Researcher: The target is a diguanylate cyclase (GGDEF) domain-containing protein from Paucidesulfovibrio gracilis. The site spans helices, a strand, a loop and the tail of the sequence shown.

Target: MDRIDHALARVARYGNRAGLLCLDINTFRSVNESLGLDVGDQVLREAGQRIQSSLREMDTAARMGDDEFVVVLQDIEDADEAVSVGQRIRKSLGRPFAACGTICRELVVSIGISVCPEHGTTVDALLKKADQAMYRAKRHKQGGVALWEDLLVV

Starting minibinder: SKEKKEKIFNLLKEFFNYFGIPMEPEIDEGYLFLEPKELVLGSYPDEDGDFESYEKKARYDRKKYKKELIKKVKEHPEKKEKFDELIKLRKEV

Backbone model:
Amino acid sequence: MDRIDHALARVARYGNRAGLLCLDINTFRSVNESLGLDVGDQVLREAGQRIQSSLREMDTAARMGDDEFVVVLQDIEDADEAVSVGQRIRKSLGRPFAACGTICRELVVSIGISVCPEHGTTVDALLKKADQAMYRAKRHKQGGVALWEDLLVV
Amino acid sequence: SKEKKEKIFNLLKEFFNYFGIPMEPEIDEGYLFLEPKELVLGSYPDEDGDFESYEKKARYDRKKYKKELIKKVKEHPEKKEKFDELIKLRKEV
């Protein structure tokens, strides 16, 4: 979290945009229940590696709790770029995991996105909005990638 | 706060019903959402299909209906005070 605060402050100072992505692995409990906690830990480790491989060097990924990750994208052009990165991550996590052997299923992943400065300039505001967007996607049984929207502003 | 979210919910419901705009507010897991009425009723196209296409249509519909609400309020000055209250409250959620 401290690294995310630092990254967002740099982006806000230099006038570019940053993207904040909240990721939830919808099916992670099913993996633990089906395959055990050791396999679940390996899946999370591999998921983290796949997320990192989808990012640039200046971007940051951090694990939040058991089945959630946060990604900070620095110096993005617009919200569409953040959505594209989210779609790439979801596609990567949708491929079978080696830790699960031949019976491993694709992970169902929900991703919510907020963009600095349009959606806020503080970590708390951006996290809350990304989490809200993530939950919108999570309501779909196959997950998805959702960008945060204001209730009334277009 | 939960009270502010309920107040926003009730105001949105009142406006959409009054103007006949097919949108529904929902509170779920502490978050307040707006969705097309078709989606809430379970008759939205591609609901079980590709999320990107489904969400793209839903975002378009939400944008369209938000613009319609603003237009209708401008045509009904007697609704302005309540609408200004809604605008103010939604920033706090």

Modeller: Every structure and binding outcome here is computed; nothing is measured. Residues numbered above 100 are the target's, and lower numbers are the binder's unless I say otherwise. Each variant is built on and compared with the incumbent, the best design so far.

Researcher: On the binder's second strand, F33 rests against Q132, Y135 and R136, and E35 forms salt bridges with R136 and R139. In its fourth helix, R90 pairs with D150. Do F33→Q, E35→L and R90→D improve or spoil binding?

Modeller: They are predicted to spoil it badly. Q33 only grazes the target, L35 loses steady contact, and D90 lies against L151 and L152. Losing aromatic packing and charge pairs probably hurts.

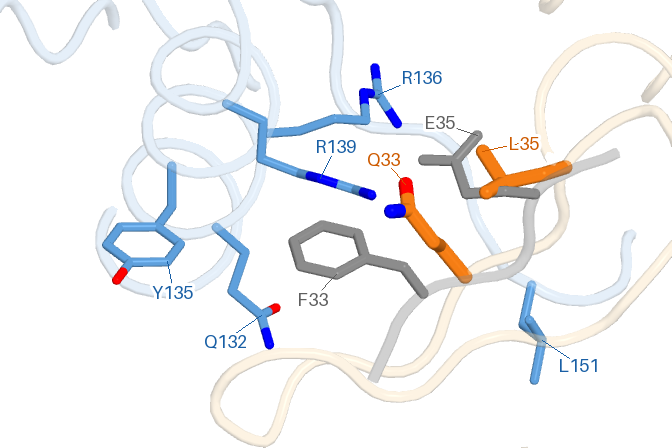
F33→Q and E35→L near Y135, R136 and R139, with old side chains gray, new ones orange and target residues blue. In every panel, a dashed line is a polar contact in that particular model; a bond that most other predictions lack is treated as absent in the text.

Researcher: First-strand E26 pairs with R139, loop residue D48 has no steady partner, and fourth-helix L86 touches L152. Should E26→K, D48→G and L86→Y go into affinity maturation?

Modeller: No; they greatly undermine predicted binding. K26 puts a positive charge near R139, probably repelling it, and Y86 merely brushes L152 and V153.

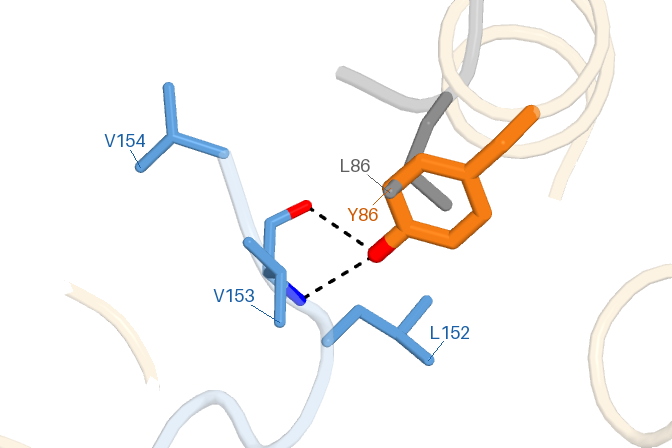
L86→Y beside target L152, V153 and V154.

Researcher: In the third helix, E52 touches target Q87, and R62 pairs with E149 near R136. Predict the consequence of E52→K and R62→V for engagement.

Modeller: Probably much weaker engagement. No reliable bound arrangement emerges, so there are no contacts to explain it.

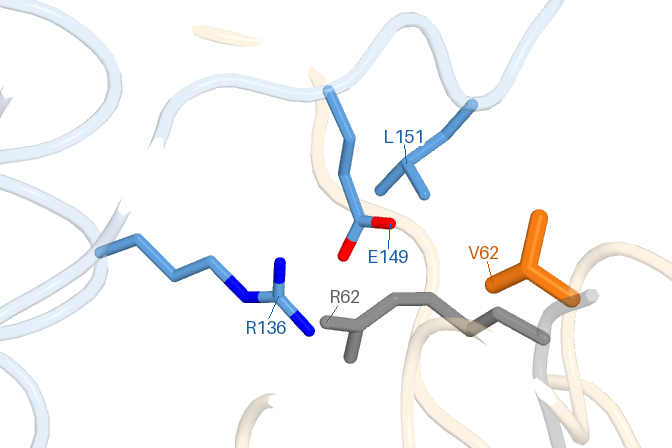
R62→V beside target R136, E149 and L151.

Researcher: L34 touches L151, the loop backbone at E47 hydrogen-bonds to H140, and R62 pairs with E149. Would L34→I, E47→W and R62→Y disrupt binding?

Modeller: Yes, predicted binding is severely disrupted. I34 keeps L151, but W47 leaves H140. Y62 hydrogen-bonds to the backbones of D150 and L151, which apparently cannot compensate as both it and K66 lose salt bridges to E149.

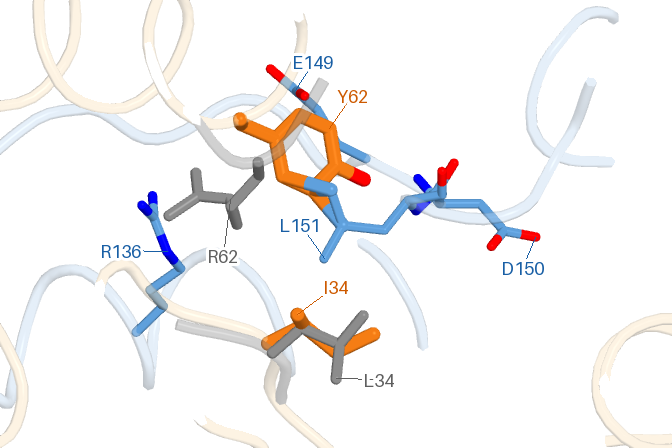
R62→Y and L34→I beside target E149, D150 and L151.

Researcher: E35 pairs with R136 and R139. In the third helix, F51 lies against A137, H140 and G143 through A146, and K67 touches V154. How do E35→H, F51→V and K67→N affect recognition?

Modeller: Predicted recognition suffers greatly. The binder cannot be placed confidently, and no single change can be blamed.

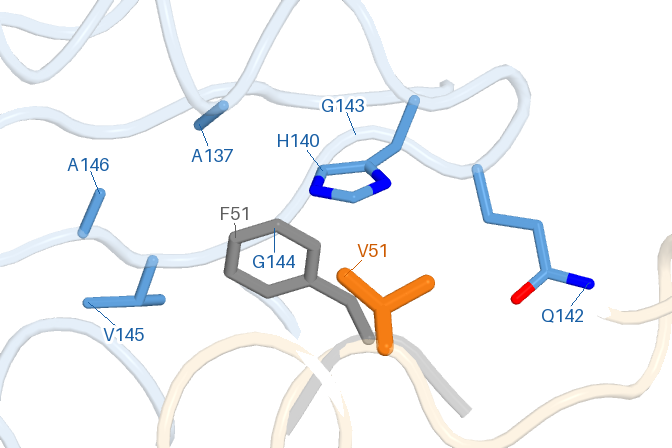
F51→V beside target H140, G143 and V145.

Researcher: Y31 hydrogen-bonds to D131 and touches Q132 and Y135. R59 bonds to L147's backbone and pairs with E149, while the terminal V93 backbone bonds to K128. Do Y31→Q, R59→L and V93→Y improve or spoil binding?

Modeller: They spoil it in the prediction. Q31 retains Q132 and Y135, L59 touches E149, and Y93 meets L151. The lost polar links, including L32's backbone bond to Q132, may explain the decline.

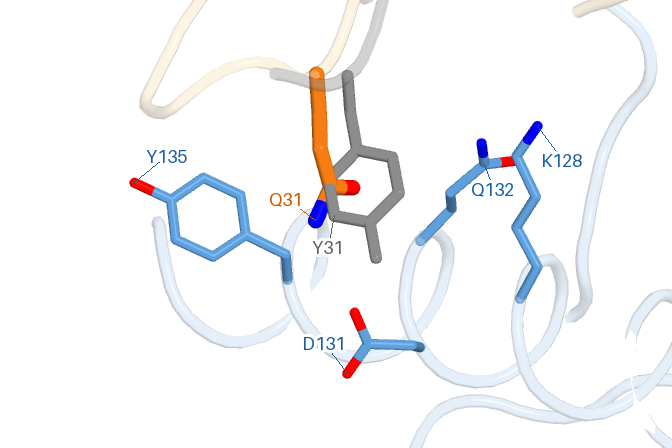
Y31→Q beside target D131, Q132 and Y135.

Researcher: First-helix L12 grazes L152, L86 rests against it, and R59 pairs with E149. Should L12→M, R59→D and L86→Q go forward?

Modeller: No; modelled binding falls sharply, with no dependable placement. Aspartate may repel E149, and glutamine may suit the greasy L152 poorly.

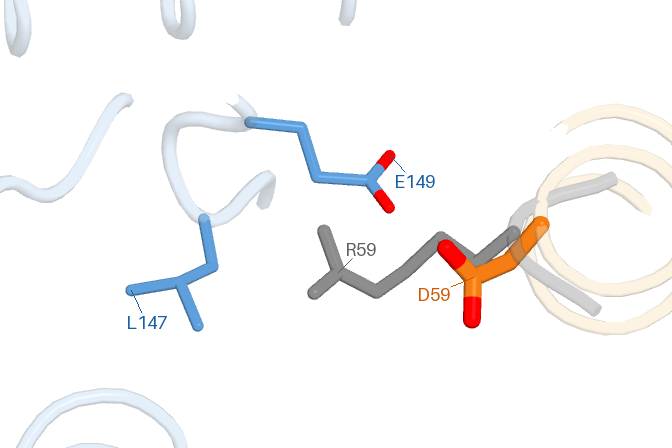
R59→D beside target L147 and E149.

Researcher: First-strand D28 hydrogen-bonds to Y135 and pairs with R139; R90 pairs with D150. What do D28→E and R90→L mean for engagement?

Modeller: Weaker engagement is expected. E28 keeps R139 but loses Y135, and L90 settles against L151 and L152. That hydrophobic contact seemingly fails to repay the polar losses.

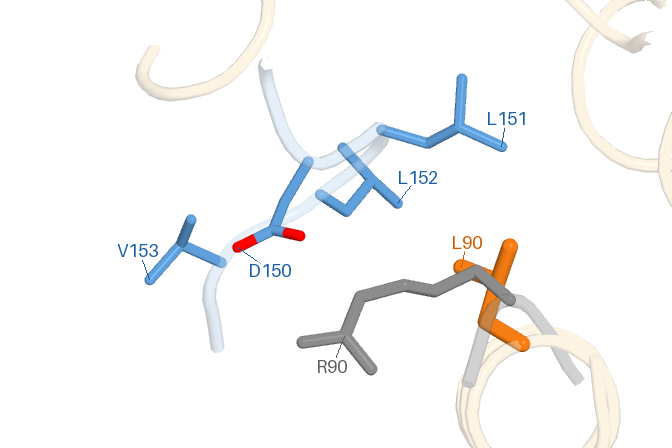
R90→L beside target D150, L151 and L152.

Researcher: E26 pairs with R139, while L32 touches L151 and bonds through its backbone to Q132. Would E26→D and L32→D disrupt binding?

Modeller: Yes, severely, by prediction. D26 keeps its salt bridge, but D32 loses steady contact and neighbouring Y31 releases D131. A carboxylate is probably a poor partner for L151.

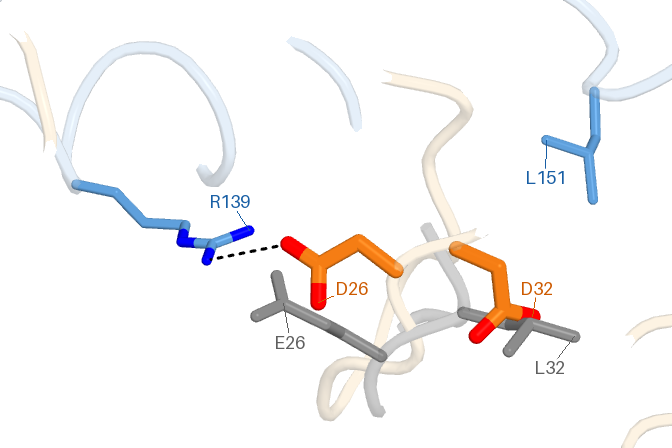
L32→D and E26→D with target R139 and L151.

Researcher: D28 engages Y135 and R139, third-helix Y54 touches H140, and R90 pairs with D150. How do D28→N, Y54→I and R90→F affect recognition?

Modeller: Predicted recognition suffers. N28 only skims Y135, as I54 does H140. F90 lies along D150 through L152 but cannot form a salt bridge, which may contribute.

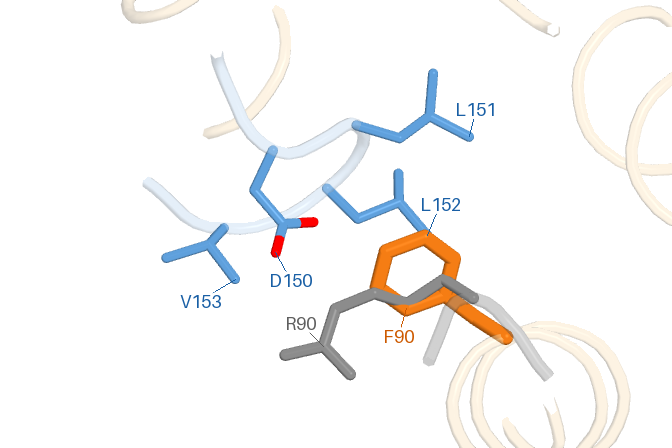
R90→F beside target D150, L151 and L152.

Researcher: L32 contacts Q132 and L151, E52 touches target Q87, and R62 pairs with E149. Do L32→Y, E52→L and R62→E improve or spoil binding?

Modeller: They are expected to spoil it badly, leaving no trustworthy complex. Repulsion between E62 and E149 is one possible cause.

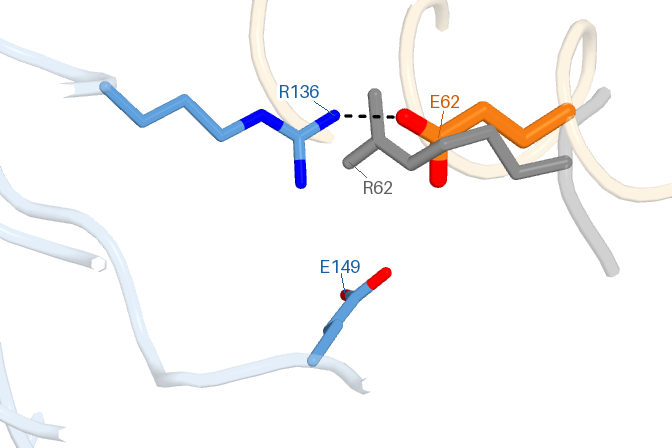
R62→E beside target R136 and E149.

Researcher: D28 engages Y135 and R139, F51 covers the patch around G144, and third-helix I70 grazes L152. Should D28→E, F51→Y and I70→T go into affinity maturation?

Modeller: Yes; they boost predicted binding, and this variant becomes the incumbent. E28 keeps R139, while Y51 and T70 hydrogen-bond to the backbones of V145 and V153, respectively. The new hydroxyls plausibly help, though neither is tested alone.

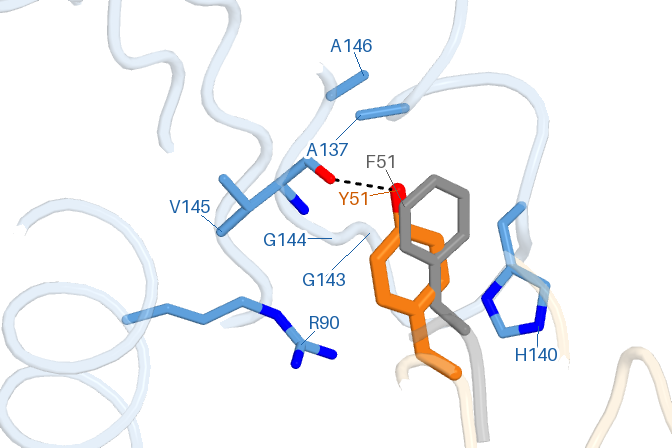
F51→Y beside target H140, G144 and V145.

Researcher: L32 contacts Q132 and L151, K63 grazes V153, and fourth-helix F83 now touches L152. Predict the consequence of L32→I, K63→Q and F83→Y.

Modeller: Essentially no change in predicted engagement, so the incumbent stays. I32 and Y83 preserve their contacts and Q63 remains peripheral, consistent with mild substitutions.

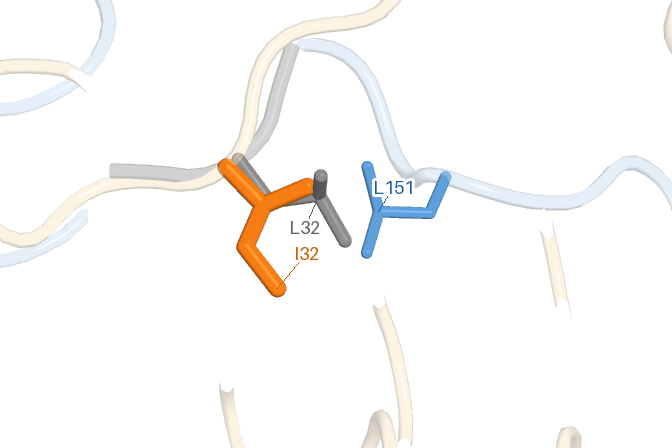
L32→I beside target L151.

Researcher: E28 pairs with R139, R59 now only brushes E149, and R62 pairs with E149 while touching R136. Would E28→R, R59→G and R62→H disrupt binding?

Modeller: Yes, modelled binding is heavily disrupted, and the binder shifts. R28 bonds to Y135's backbone but sits near positive R139, G59 has no steady partner, and H62 contacts R136 and L151. Poorer charge matching is a likely reason.

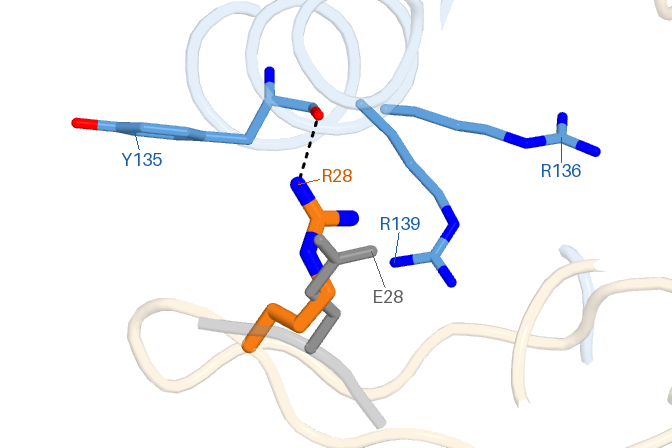
E28→R beside target Y135, R136 and R139.

Researcher: E35 pairs with R136 and R139, D48 now pairs with K141, and L86 touches L152. How do E35→K, D48→L and L86→Q affect recognition?

Modeller: Computed recognition suffers greatly, with no credible placement. Lysine facing the target's arginines may be repelled, although the other changes could also matter.

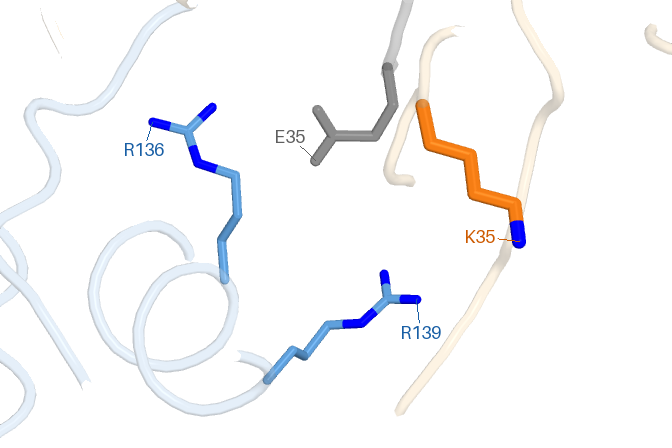
E35→K beside target R136 and R139.

Researcher: Y51 touches H140 and G143 through V145, bonding to V145's backbone. Binder R90 pairs with D150 and touches L152. Do Y51→E and R90→M improve or spoil binding?

Modeller: They are predicted to spoil it. E51 keeps the V145 bond, hydrogen-bonds to target Q87 and pairs with the target's own R90; M90 touches L151 and L152. Losing the H140 and D150 contacts may outweigh these gains.

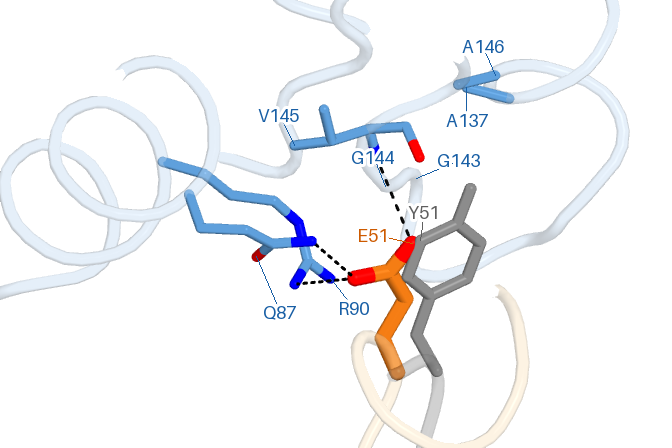
Y51→E beside target Q87, R90 and V145.

Researcher: E28 pairs with R139, and Y51 rests against H140 and G143 through V145. Should E28→N and Y51→S go forward?

Modeller: Yes; predicted binding improves, making this the incumbent. N28 has no steady contact. S51 touches H140, bonds through its backbone to Q142, and bonds to G143's backbone. D46 gains a backbone bond to H140 and L39 meets R139, although E35 loses R139. A smaller residue may let the loops fit together better, but the changes share the credit.

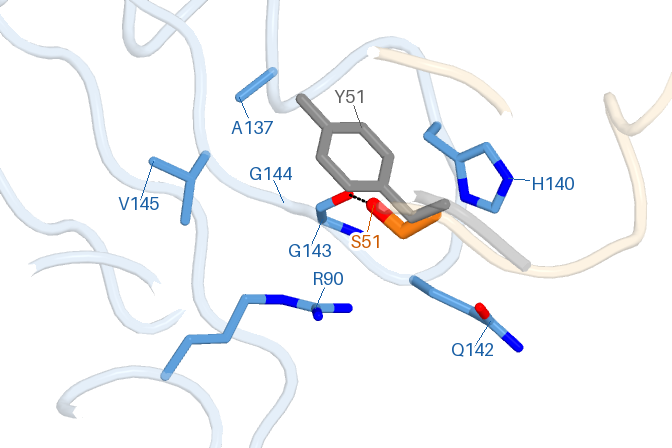
Y51→S beside target H140, Q142 and G143.

Researcher: Which design is best overall?

Modeller: This one, carrying D28→N, F51→S and I70→T, is predicted to bind far better than the start: SKEKKEKIFNLLKEFFNYFGIPMEPEINEGYLFLEPKELVLGSYPDEDGDSESYEKKARYDRKKYKKELTKKVKEHPEKKEKFDELIKLRKEV

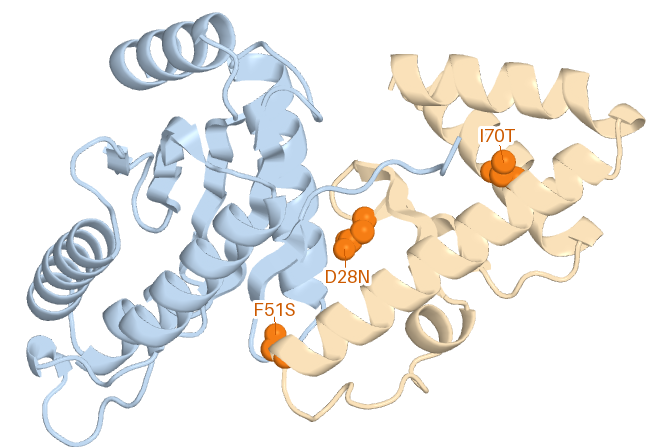
The final complex, with the target pale blue, the binder pale orange and side chains differing from the start as orange spheres.

Researcher: What does this target want from a binder?

Modeller: Because changes come in groups, individual preferences are inferences. The predictions favor aromatics at 31 and 33 against the helix bearing Y135, and aliphatic residues at 32, 34 and 86 against L151 and L152. They favor acids at 26, 35 and 48 facing R139, R136 and K141, and basic residues at 59, 62, 66 and 90 facing E149 and D150. Small hydroxyl-bearing residues at 51 and 70 suit the nearby target backbone, while 28 need not be acidic.

They disfavor reversing those charges, putting a charge at 32, or trading binder R90's salt bridge for hydrophobic contact.